An aspartate, set in an otherwise nonpolar loop between a helix and a strand, marks the site considered here on antibiotic biosynthesis monooxygenase from Holophaga. The binder is a nanobody, numbered sequentially along its chain. All structures and binding outcomes are computed, with no affinity measurements behind them.

Target sequence: MIAIVANLHARPGEAPGLEAALRTMVRESCQEPGTLAYGFCREGDAFVVTEYYADESACKAHSEGPALKAFFGKAAPLLADAPVIFQAPLVDGFGFGAPKAH

Starting nanobody: QVQLVESGGGLVQAGGSLRLSCAASGSTISRYTMGWYRQAPGKERELVAAIIVIIDYPYYADSVKGRFTISRDNAKNTVYLQMNSLKPEDTAVYYCAASDAPRYERYWGQGTQVTVSS

Computed backbone of the complex, before any changes:
């Protein structure tokens, strides 16, 4: 199982657009079989995305998939800075078998 | 924790090219979003280009798209900025940065001067 934490920052006034793009990303990621969980938080212009994948193959499928490409196309002009991500194998956790609801 | 050393800056005529290098030590670049930022006199430091190393995904400021290319060599633990079709407005101190999500920190090099003359 692979975990990702992504940090994004919107330009002043652009946070609503970035939130809309991330809401689309949540809906699209829900349709991906190997994507176990995908969500985000917002505080002002700061966003944190949390993502969990069944394995490296599932993580690669998401990273190379059309939903992420479309997201970056919409989001790139809205960002104040480059996204920063942390990706690692999950050491321990629970709750990843729950049914998706989007 | 990570140390960054920039090189390759200098004086170049408009329309010319330069290649900047950022050698990292103390940690692997694959841990970070690696970036190039620049600061001209009297201006704020701005993003030029960045690469999310682990997924190999580059970002560019609109002002440099099509002229600049960010790349990396994981074996040399080094990031590059190829700057083509340089303009006088590209004149700035260029900084390499490593952004660490788990620590919420950004580490900077000392900077390298790029001067583009007309």
């Amino acid at each position: 199982m692979i975990a990702i934490v992504a940090n994004l920052h919107a330009r002043p006034g652009e946070a609503p657009g970035l939130e809309a793009a991330l809401r689309t990303m949540v809906r699209e990621s829900c349709q991906e079989p190997g994507t176990l969980a995908y969500g985000f938080c917002r505080e002002g212009d700061a966003f944190v995305v949390t993502e969990y994948y069944a394995d490296e193959s599932a993580c690669k499928a998401h990273s190379e998939g059309p939903a992420l490409k479309a997201f970056f196309g919409k989001a790139a002009p809205l960002l104040a800075d480059a996204p920063v991500i942390f990706q690692a194998p999950l050491v321990d956790g629970f709750g990843f078998g729950a049914p998706k609801a989007h | 924790q990570v140390q960054l050393v920039e090189s390759g800056g200098g004086l170049v005529q408009a329309g010319g090219s330069l290649r900047l290098s950022c050698a990292a030590s103390g940690s692997t670049i694959s841990r970070y979003t690696m970036g190039w930022y620049r600061q001209a006199p009297g201006k704020e430091r701005e993003l030029v280009a960045a690469i999310i190393v682990i997924i190999d995904y580059p970002y560019y400021a609109d002002s440099v798209k099509g002229r600049f290319t960010i790349s990396r060599d994981n074996a040399k633990n080094t990031v590059y900025l190829q700057m083509n079709s340089l303009k006088p407005e590209d004149t700035a101190v260029y900084y390499c940065a490593a952004s660490d999500a788990p620590r919420y920190e950004r580490y900077w090099g000392q900077g390298t001067q790029v001067t583009v003359s007309s």

Initially, the binder's Tyr37 and Arg106 hold that aspartate, Asp81. CDR2 reaches the target's helical face around Phe72, while CDR3 lies against its strand at Val84 and Phe86. Each variant is made from, and compared with, the best design so far, called the current lead.

## Variant 1

Tyr57Leu/Pro102Tyr/Tyr104Asp leaves predicted binding essentially unchanged. Leu57 still meets target Phe72, Tyr102 replaces proline against target Phe86, and position 104 remains marginal. With the main nonpolar contacts preserved but no advantage, the starting design stays the lead.

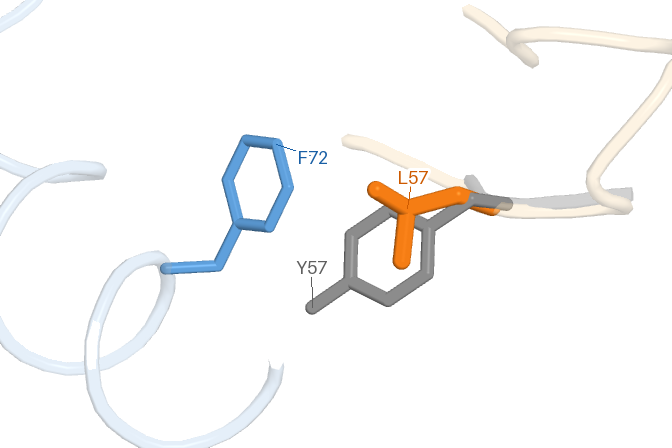
Tyr57Leu beside target Phe72, with the old side chain gray, the new one orange and target residues blue. Only one of the repeated predictions is pictured each time, with dashes for its possible hydrogen bonds; the discussion ignores those that don't recur across predictions.

## Variant 2

Thr33Val is predicted to impair binding. In CDR1, threonine hydrogen-bonds to the backbone of target Pro83 and rests on Val84. Valine is similar in shape but lacks the hydroxyl, so this arrangement may depend on that bond, although the variant yields no reliable pose to check.

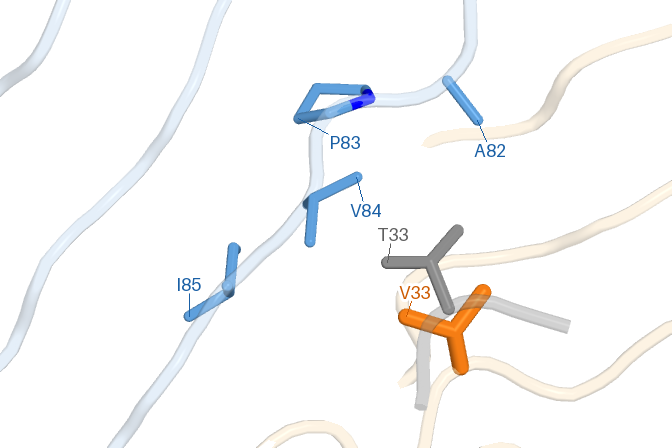
Thr33Val with target Ala82, Pro83, Val84 and Ile85.

## Variant 3

With Tyr57Lys/Ser99Asp/Arg106Lys, predicted binding is reduced. The substitutions put charges where the binder met target Phe72 and Val84, and alter the salt-bridge partner of Asp81. Any could be responsible, and the complex is too uncertain to tell.

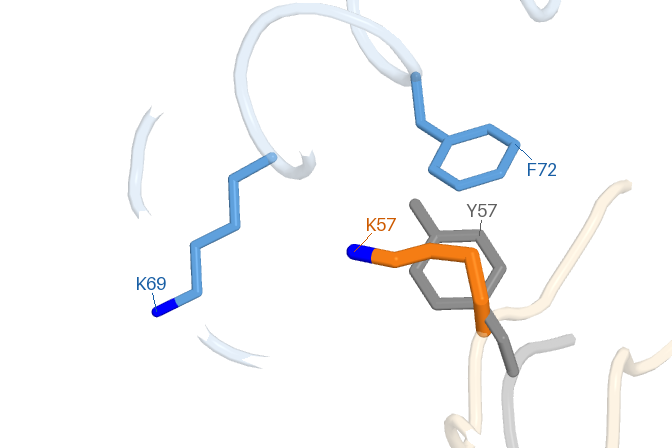
Tyr57Lys near target Lys69 and Phe72.

## Variant 4

Arg31Lys/Ala101Gly/Pro102Phe brings a large predicted gain and becomes the current lead. Position 31 loses a faint contact with target Ile85. In CDR3, Gly101 only skims the strand where alanine pressed against Val84 and Phe86, and Phe102 takes over the contact with target Phe86. A more flexible loop and aromatic packing may help, but their contributions cannot be separated.

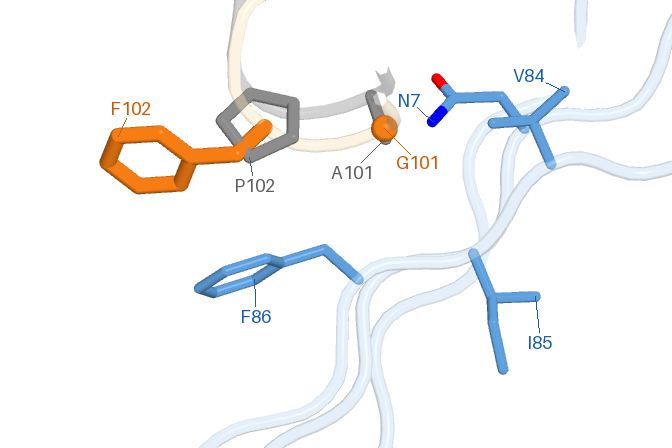
Ala101Gly/Pro102Phe beside target Asn7, Val84, Ile85 and Phe86.

## Variant 5

Tyr59Phe improves predicted binding and is carried forward. This CDR2 tyrosine was hydrogen-bonded to the backbone of target Ala76 and touched Ala76, Leu79 and Ala82. Phenylalanine instead contacts Phe72, Leu79 and Pro83, suggesting that a better fit in this hydrophobic patch outweighs the lost bond.

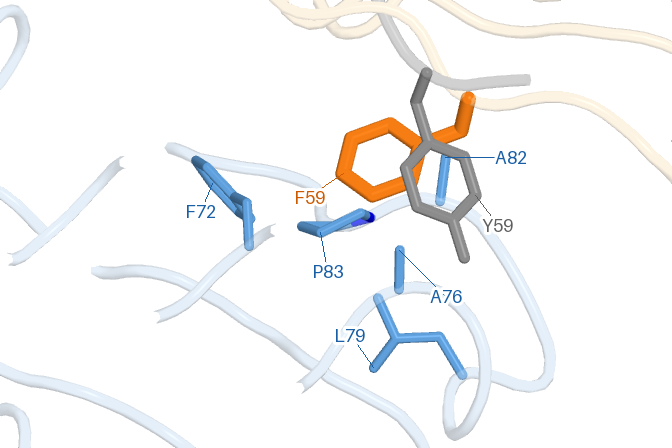
Tyr59Phe among target Phe72, Ala76, Leu79, Ala82 and Pro83.

## Variant 6

Ile52Tyr/Ser99Tyr/Tyr104Ser is predicted to be severely damaging. Bulky rings replace the binder residues lying on target Pro83, Ile85 and Val84, while the tyrosine that now hydrogen-bonds to target Asn7 is removed. Crowding is plausible, though no dependable pose emerges.

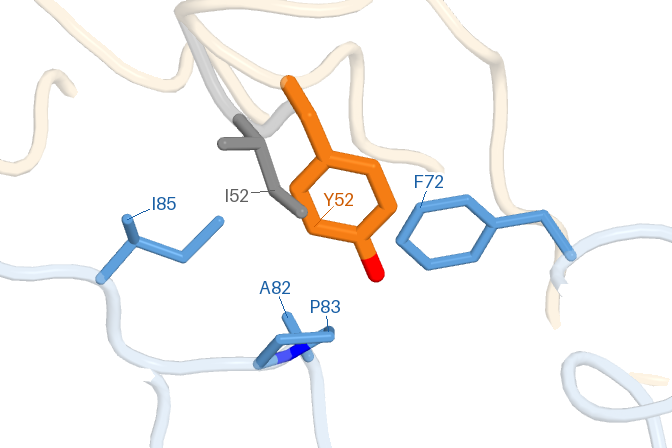
Ile52Tyr near target Phe72, Ala82, Pro83 and Ile85.

## Variant 7

Thr33Val, made on the current lead, gives a predicted loss. Valine touches target Ile85 but gives up the Pro83 hydrogen bond and the Val84 contact. Binder Ile52 and Ile54 also lose packing, so the hydroxyl may help position CDR2 in this pose.

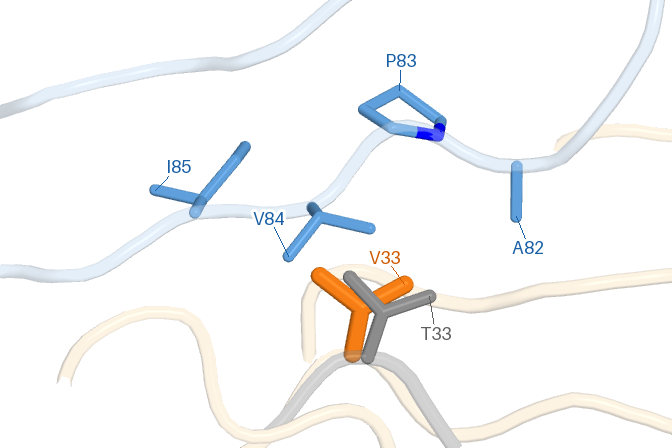
Thr33Val beside target Ala82, Pro83, Val84 and Ile85.

## Variant 8

Predicted binding is reduced by Thr33Val/Ile54Asn. Asn54 exchanges packing on target Ile85 and Gln87 for a hydrogen bond to Gln87, and binder Asp62 gains a salt bridge to target Arg11. These polar additions apparently fail to offset the loss of Thr33's backbone bond.

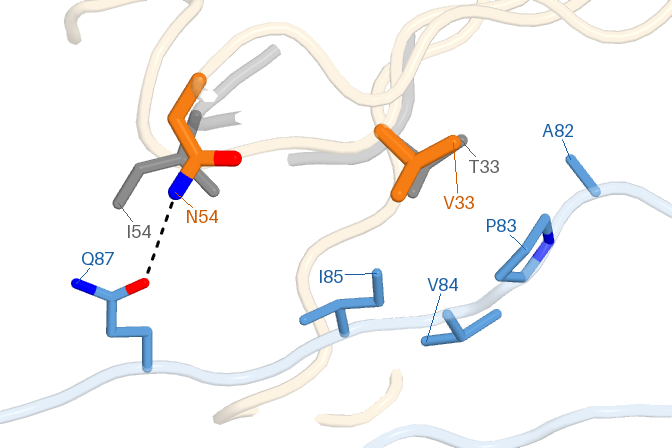
Thr33Val/Ile54Asn along target Ala82, Pro83, Val84, Ile85 and Gln87.

## Variant 9

Phe59Met/Tyr104Trp is predicted to impair binding. Methionine reaches target Ala82 and Pro83 but leaves Phe72 and Leu79. Tryptophan stays against target Asn7 without tyrosine's hydrogen bond. Either loss could matter.

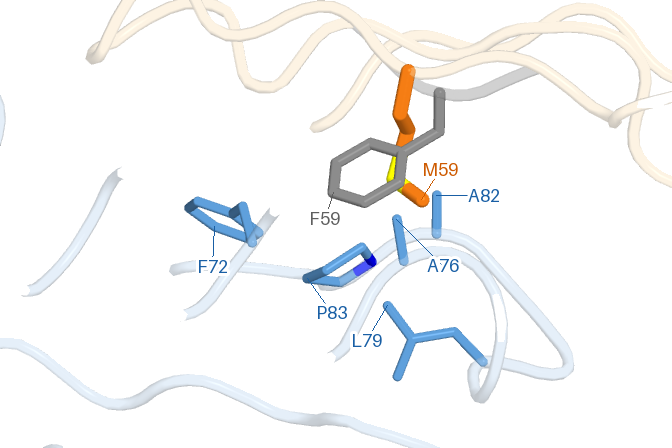
Phe59Met among target Phe72, Ala76, Leu79, Ala82 and Pro83.

## Variant 10

Thr33Val/Ala50Met/Phe59Gly is predicted to be advantageous and becomes the current lead. The pose shifts, and Met50 in CDR2 covers target Phe72, Ala76, Leu79 and Ala82, where alanine only grazed Ala82. It appears to assume the role of Phe59, with Gly59 making room.

Val33 now nestles against target Ala82, Pro83 and Ile85. The framework gains hydrogen bonds, from Tyr37 to the backbone of target Ala82 and from the Leu47 backbone to target Arg11, while binder Ile52 and Ile54 leave Ile85. Valine's earlier cost thus seems to depend on its surroundings, though the gain belongs to the combination.

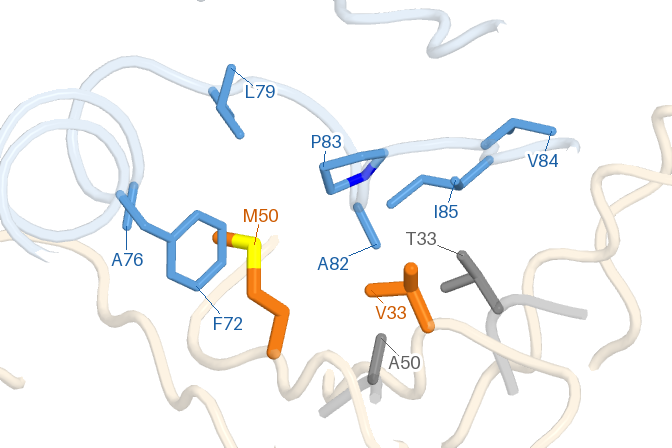
Thr33Val/Ala50Met against target Phe72, Ala76, Leu79 and Ala82 through Ile85.

## Variant 11

Phe102Ala/Tyr104Trp yields a predicted gain, and both substitutions are retained. Ala102 largely withdraws from target Phe86, while Trp104 extends tyrosine's contacts with Asn7 and Val84 to include Val5 and Phe86. Tryptophan touched only Asn7 in variant 9, so the shifted pose or the space vacated at 102 may let its broad ring settle across the strands.

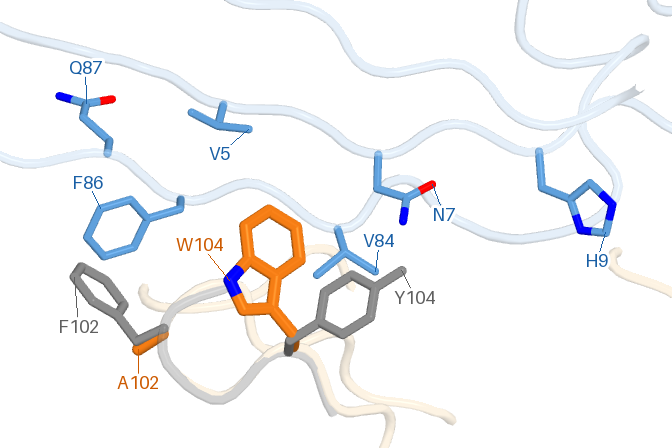
Phe102Ala/Tyr104Trp over target Val5, Asn7, Val84 and Phe86.

## Variant 12

Asp100Glu/Gly101Val sharply reduces predicted binding. Position 100 remains peripheral, whereas Val101 packs against target Ile85 and Gln87 and forms a backbone hydrogen bond with Phe86. Binder Val33, however, loses Ala82, Pro83 and Ile85, suggesting that the new CDR3 contacts displace more valuable ones.

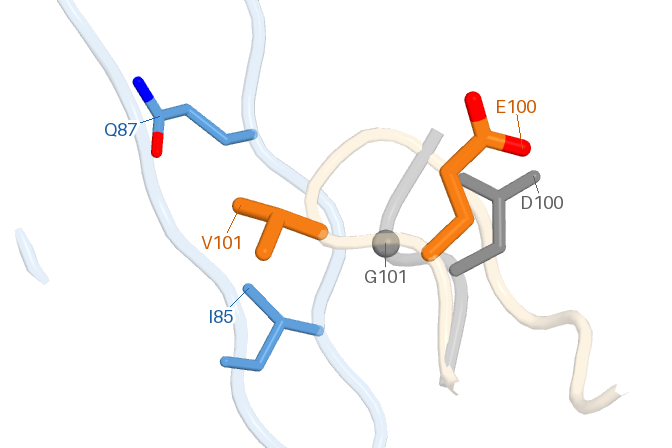
Asp100Glu/Gly101Val near target Ile85 and Gln87, with the old binder superimposed on the new pose.

## Variant 13

Tyr57Phe/Ser99Asp/Gly101Ser causes a large predicted loss. Phe57 keeps its packing but cannot hydrogen-bond to the backbone of target Ser63, and Asp99 sets a charge against nonpolar Val84. Ser101 gains a bond to the target's Ile85 backbone, but binder Tyr37 loses its bond to Asp81 and Trp104 leaves Val5. No single cause is isolated.

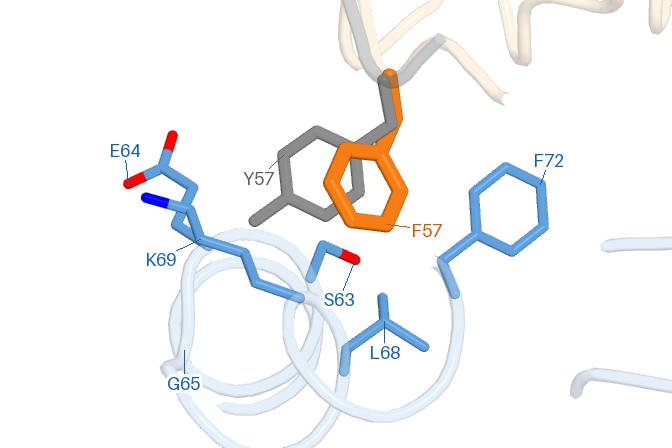
Tyr57Phe beside target Ser63, Leu68, Lys69 and Phe72.

## Variant 14

Gly59Asn alone is predicted to impair binding greatly. Asparagine presses on target Phe72 and Ala76, which glycine only brushed, while binder Met50 loses Ala76 and Leu47 loses Leu79 and Ala80. With methionine at 50, a side chain here, particularly a polar one, probably disrupts the hydrophobic packing.

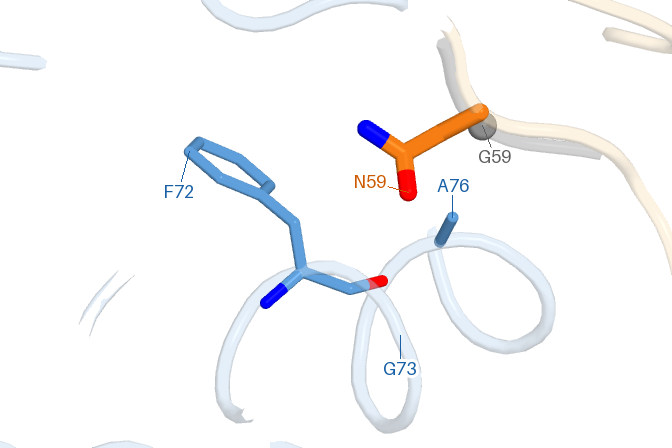
Gly59Asn against target Phe72, Gly73 and Ala76.

## Variant 15

For Ile52Phe/Gly101Arg, predicted binding is much reduced. Phe52 merely preserves the contact with target Phe72, and Arg101 finds little to grip on the strand. Binder Val33 loses Pro83 and Ile85, and Tyr57 switches its backbone partner from target Ser63 to Lys69. A new salt bridge from binder Glu46 to Arg11 does not appear to compensate.

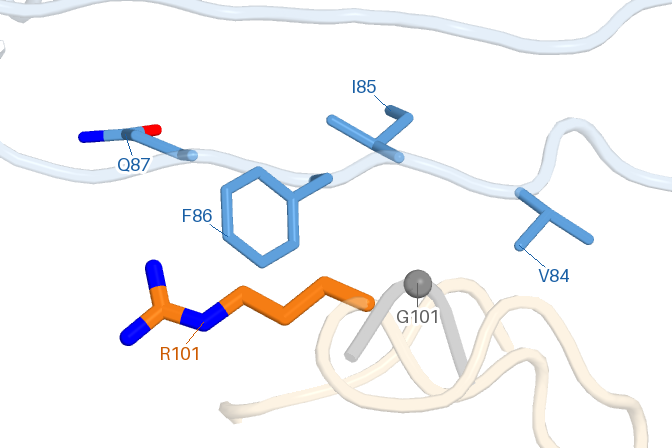
Gly101Arg near target Val84, Ile85, Phe86 and Gln87.

## Variant 16

Asp100Tyr/Gly101Lys/Ala102Asp is predicted to be highly damaging. Like their smaller predecessors, the new residues make only glancing contact with the target strand. Binder Val33 loses Ala82 and Pro83, and Tyr57 again trades Ser63 for Lys69, so added bulk in CDR3 may unsettle the wider interface.

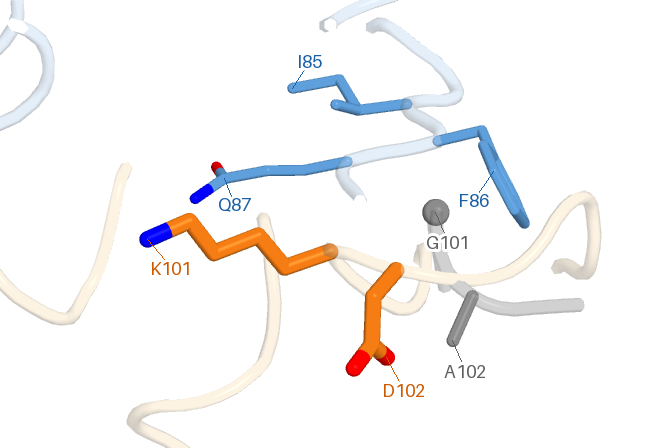
Gly101Lys/Ala102Asp near target Ile85, Phe86 and Gln87, with the old binder superimposed on the new pose.

## Variant 17

Val53Ile/Tyr57Phe/Gly59Tyr produces a large predicted loss. Position 53 has no lasting target contact either way. Phe57 retains Phe72 but loses Leu68, Lys69 and the Ser63 bond. Tyr59 reaches target Ala76 and Pro77, while binder Met50 leaves Phe72 and Leu47 leaves Leu79 and Ala80, consistent with crowding at 59.

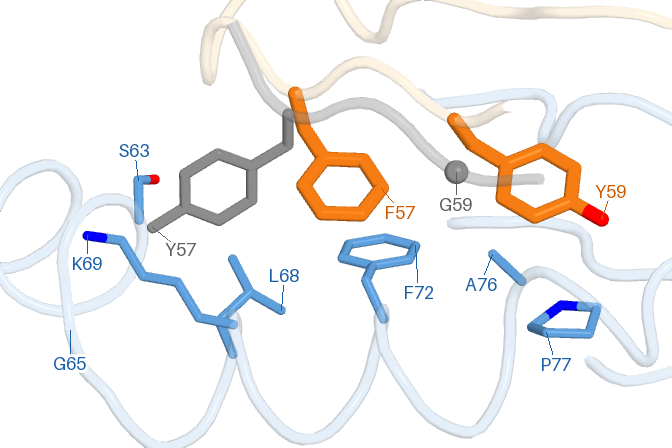
Tyr57Phe/Gly59Tyr along target Ser63, Leu68, Lys69, Phe72, Ala76 and Pro77.

## Variant 18

Predicted binding is greatly reduced by Ile55Phe/Gly59Tyr/Asp100Phe. Phe55 firms up light contacts with target Ser63 and Leu68, and Phe100 stays marginal. Tyr59 again occupies Ala76 and Pro77, as binder Met50 loses Ala76, Leu47 loses Leu79 and Val33 loses Ala82. The extra rings seem to cost more packing than they supply.

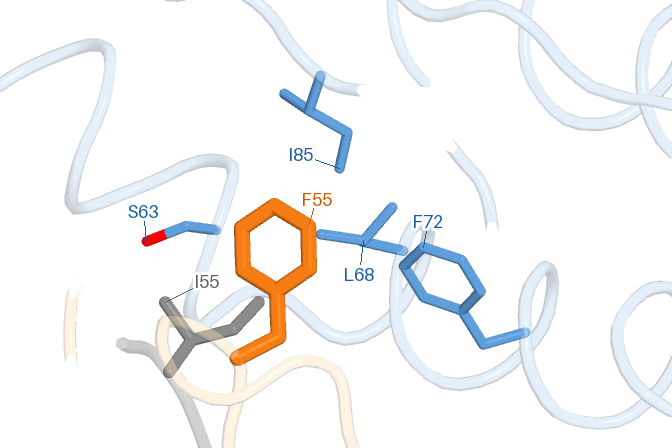
Ile55Phe near target Ser63, Leu68, Phe72 and Ile85.

## What the target favors

Variant 11 is the best design overall, with a confidently modelled interface and predicted binding much improved over the start. Relative to that start, it carries Arg31Lys/Thr33Val/Ala50Met/Tyr59Gly/Ala101Gly/Pro102Ala/Tyr104Trp.

Final nanobody: QVQLVESGGGLVQAGGSLRLSCAASGSTISKYVMGWYRQAPGKERELVAMIIVIIDYPGYADSVKGRFTISRDNAKNTVYLQMNSLKPEDTAVYYCAASDGARWERYWGQGTQVTVSS

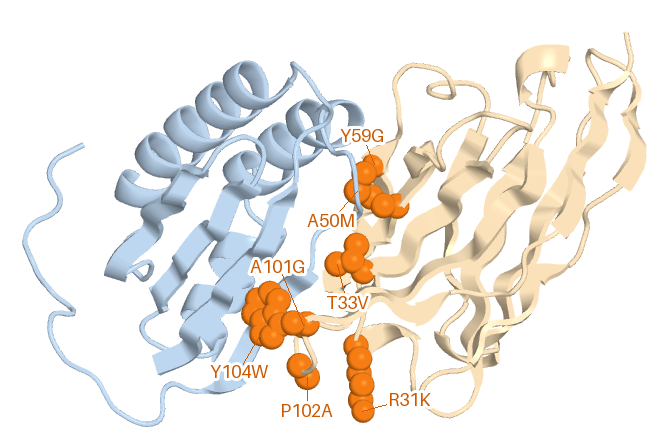
The final complex, with the target pale blue, the binder pale orange and side chains that differ from the start as orange spheres.

The predictions favor nonpolar coverage of the target's helix, loop and strands. Binder Met50, assisted by Ile52 and Leu47, covers the patch around Phe72 and Leu79. Compact Val33 fits Ala82, Pro83 and Ile85, although threonine is preferred before positions 50 and 59 change. Trp104 spans Val5, Asn7, Val84 and Phe86, alongside a small alanine at 102 and an uncharged serine at 99.

Polar anchors complete the modelled interface. Binder Tyr37 and Arg106 engage target Asp81 and the Ala82 backbone, while Tyr57 lays its ring on the helix and hydrogen-bonds to the Ser63 backbone.

In this pose, the predictions favor glycine at binder positions 59 and 101, with the evidence clearest at 59, where a substitution is tested alone. They discourage adding bulk or charge around positions 99 to 102, and pursuing new contacts that pull Val33, Leu47 or Met50 off the target.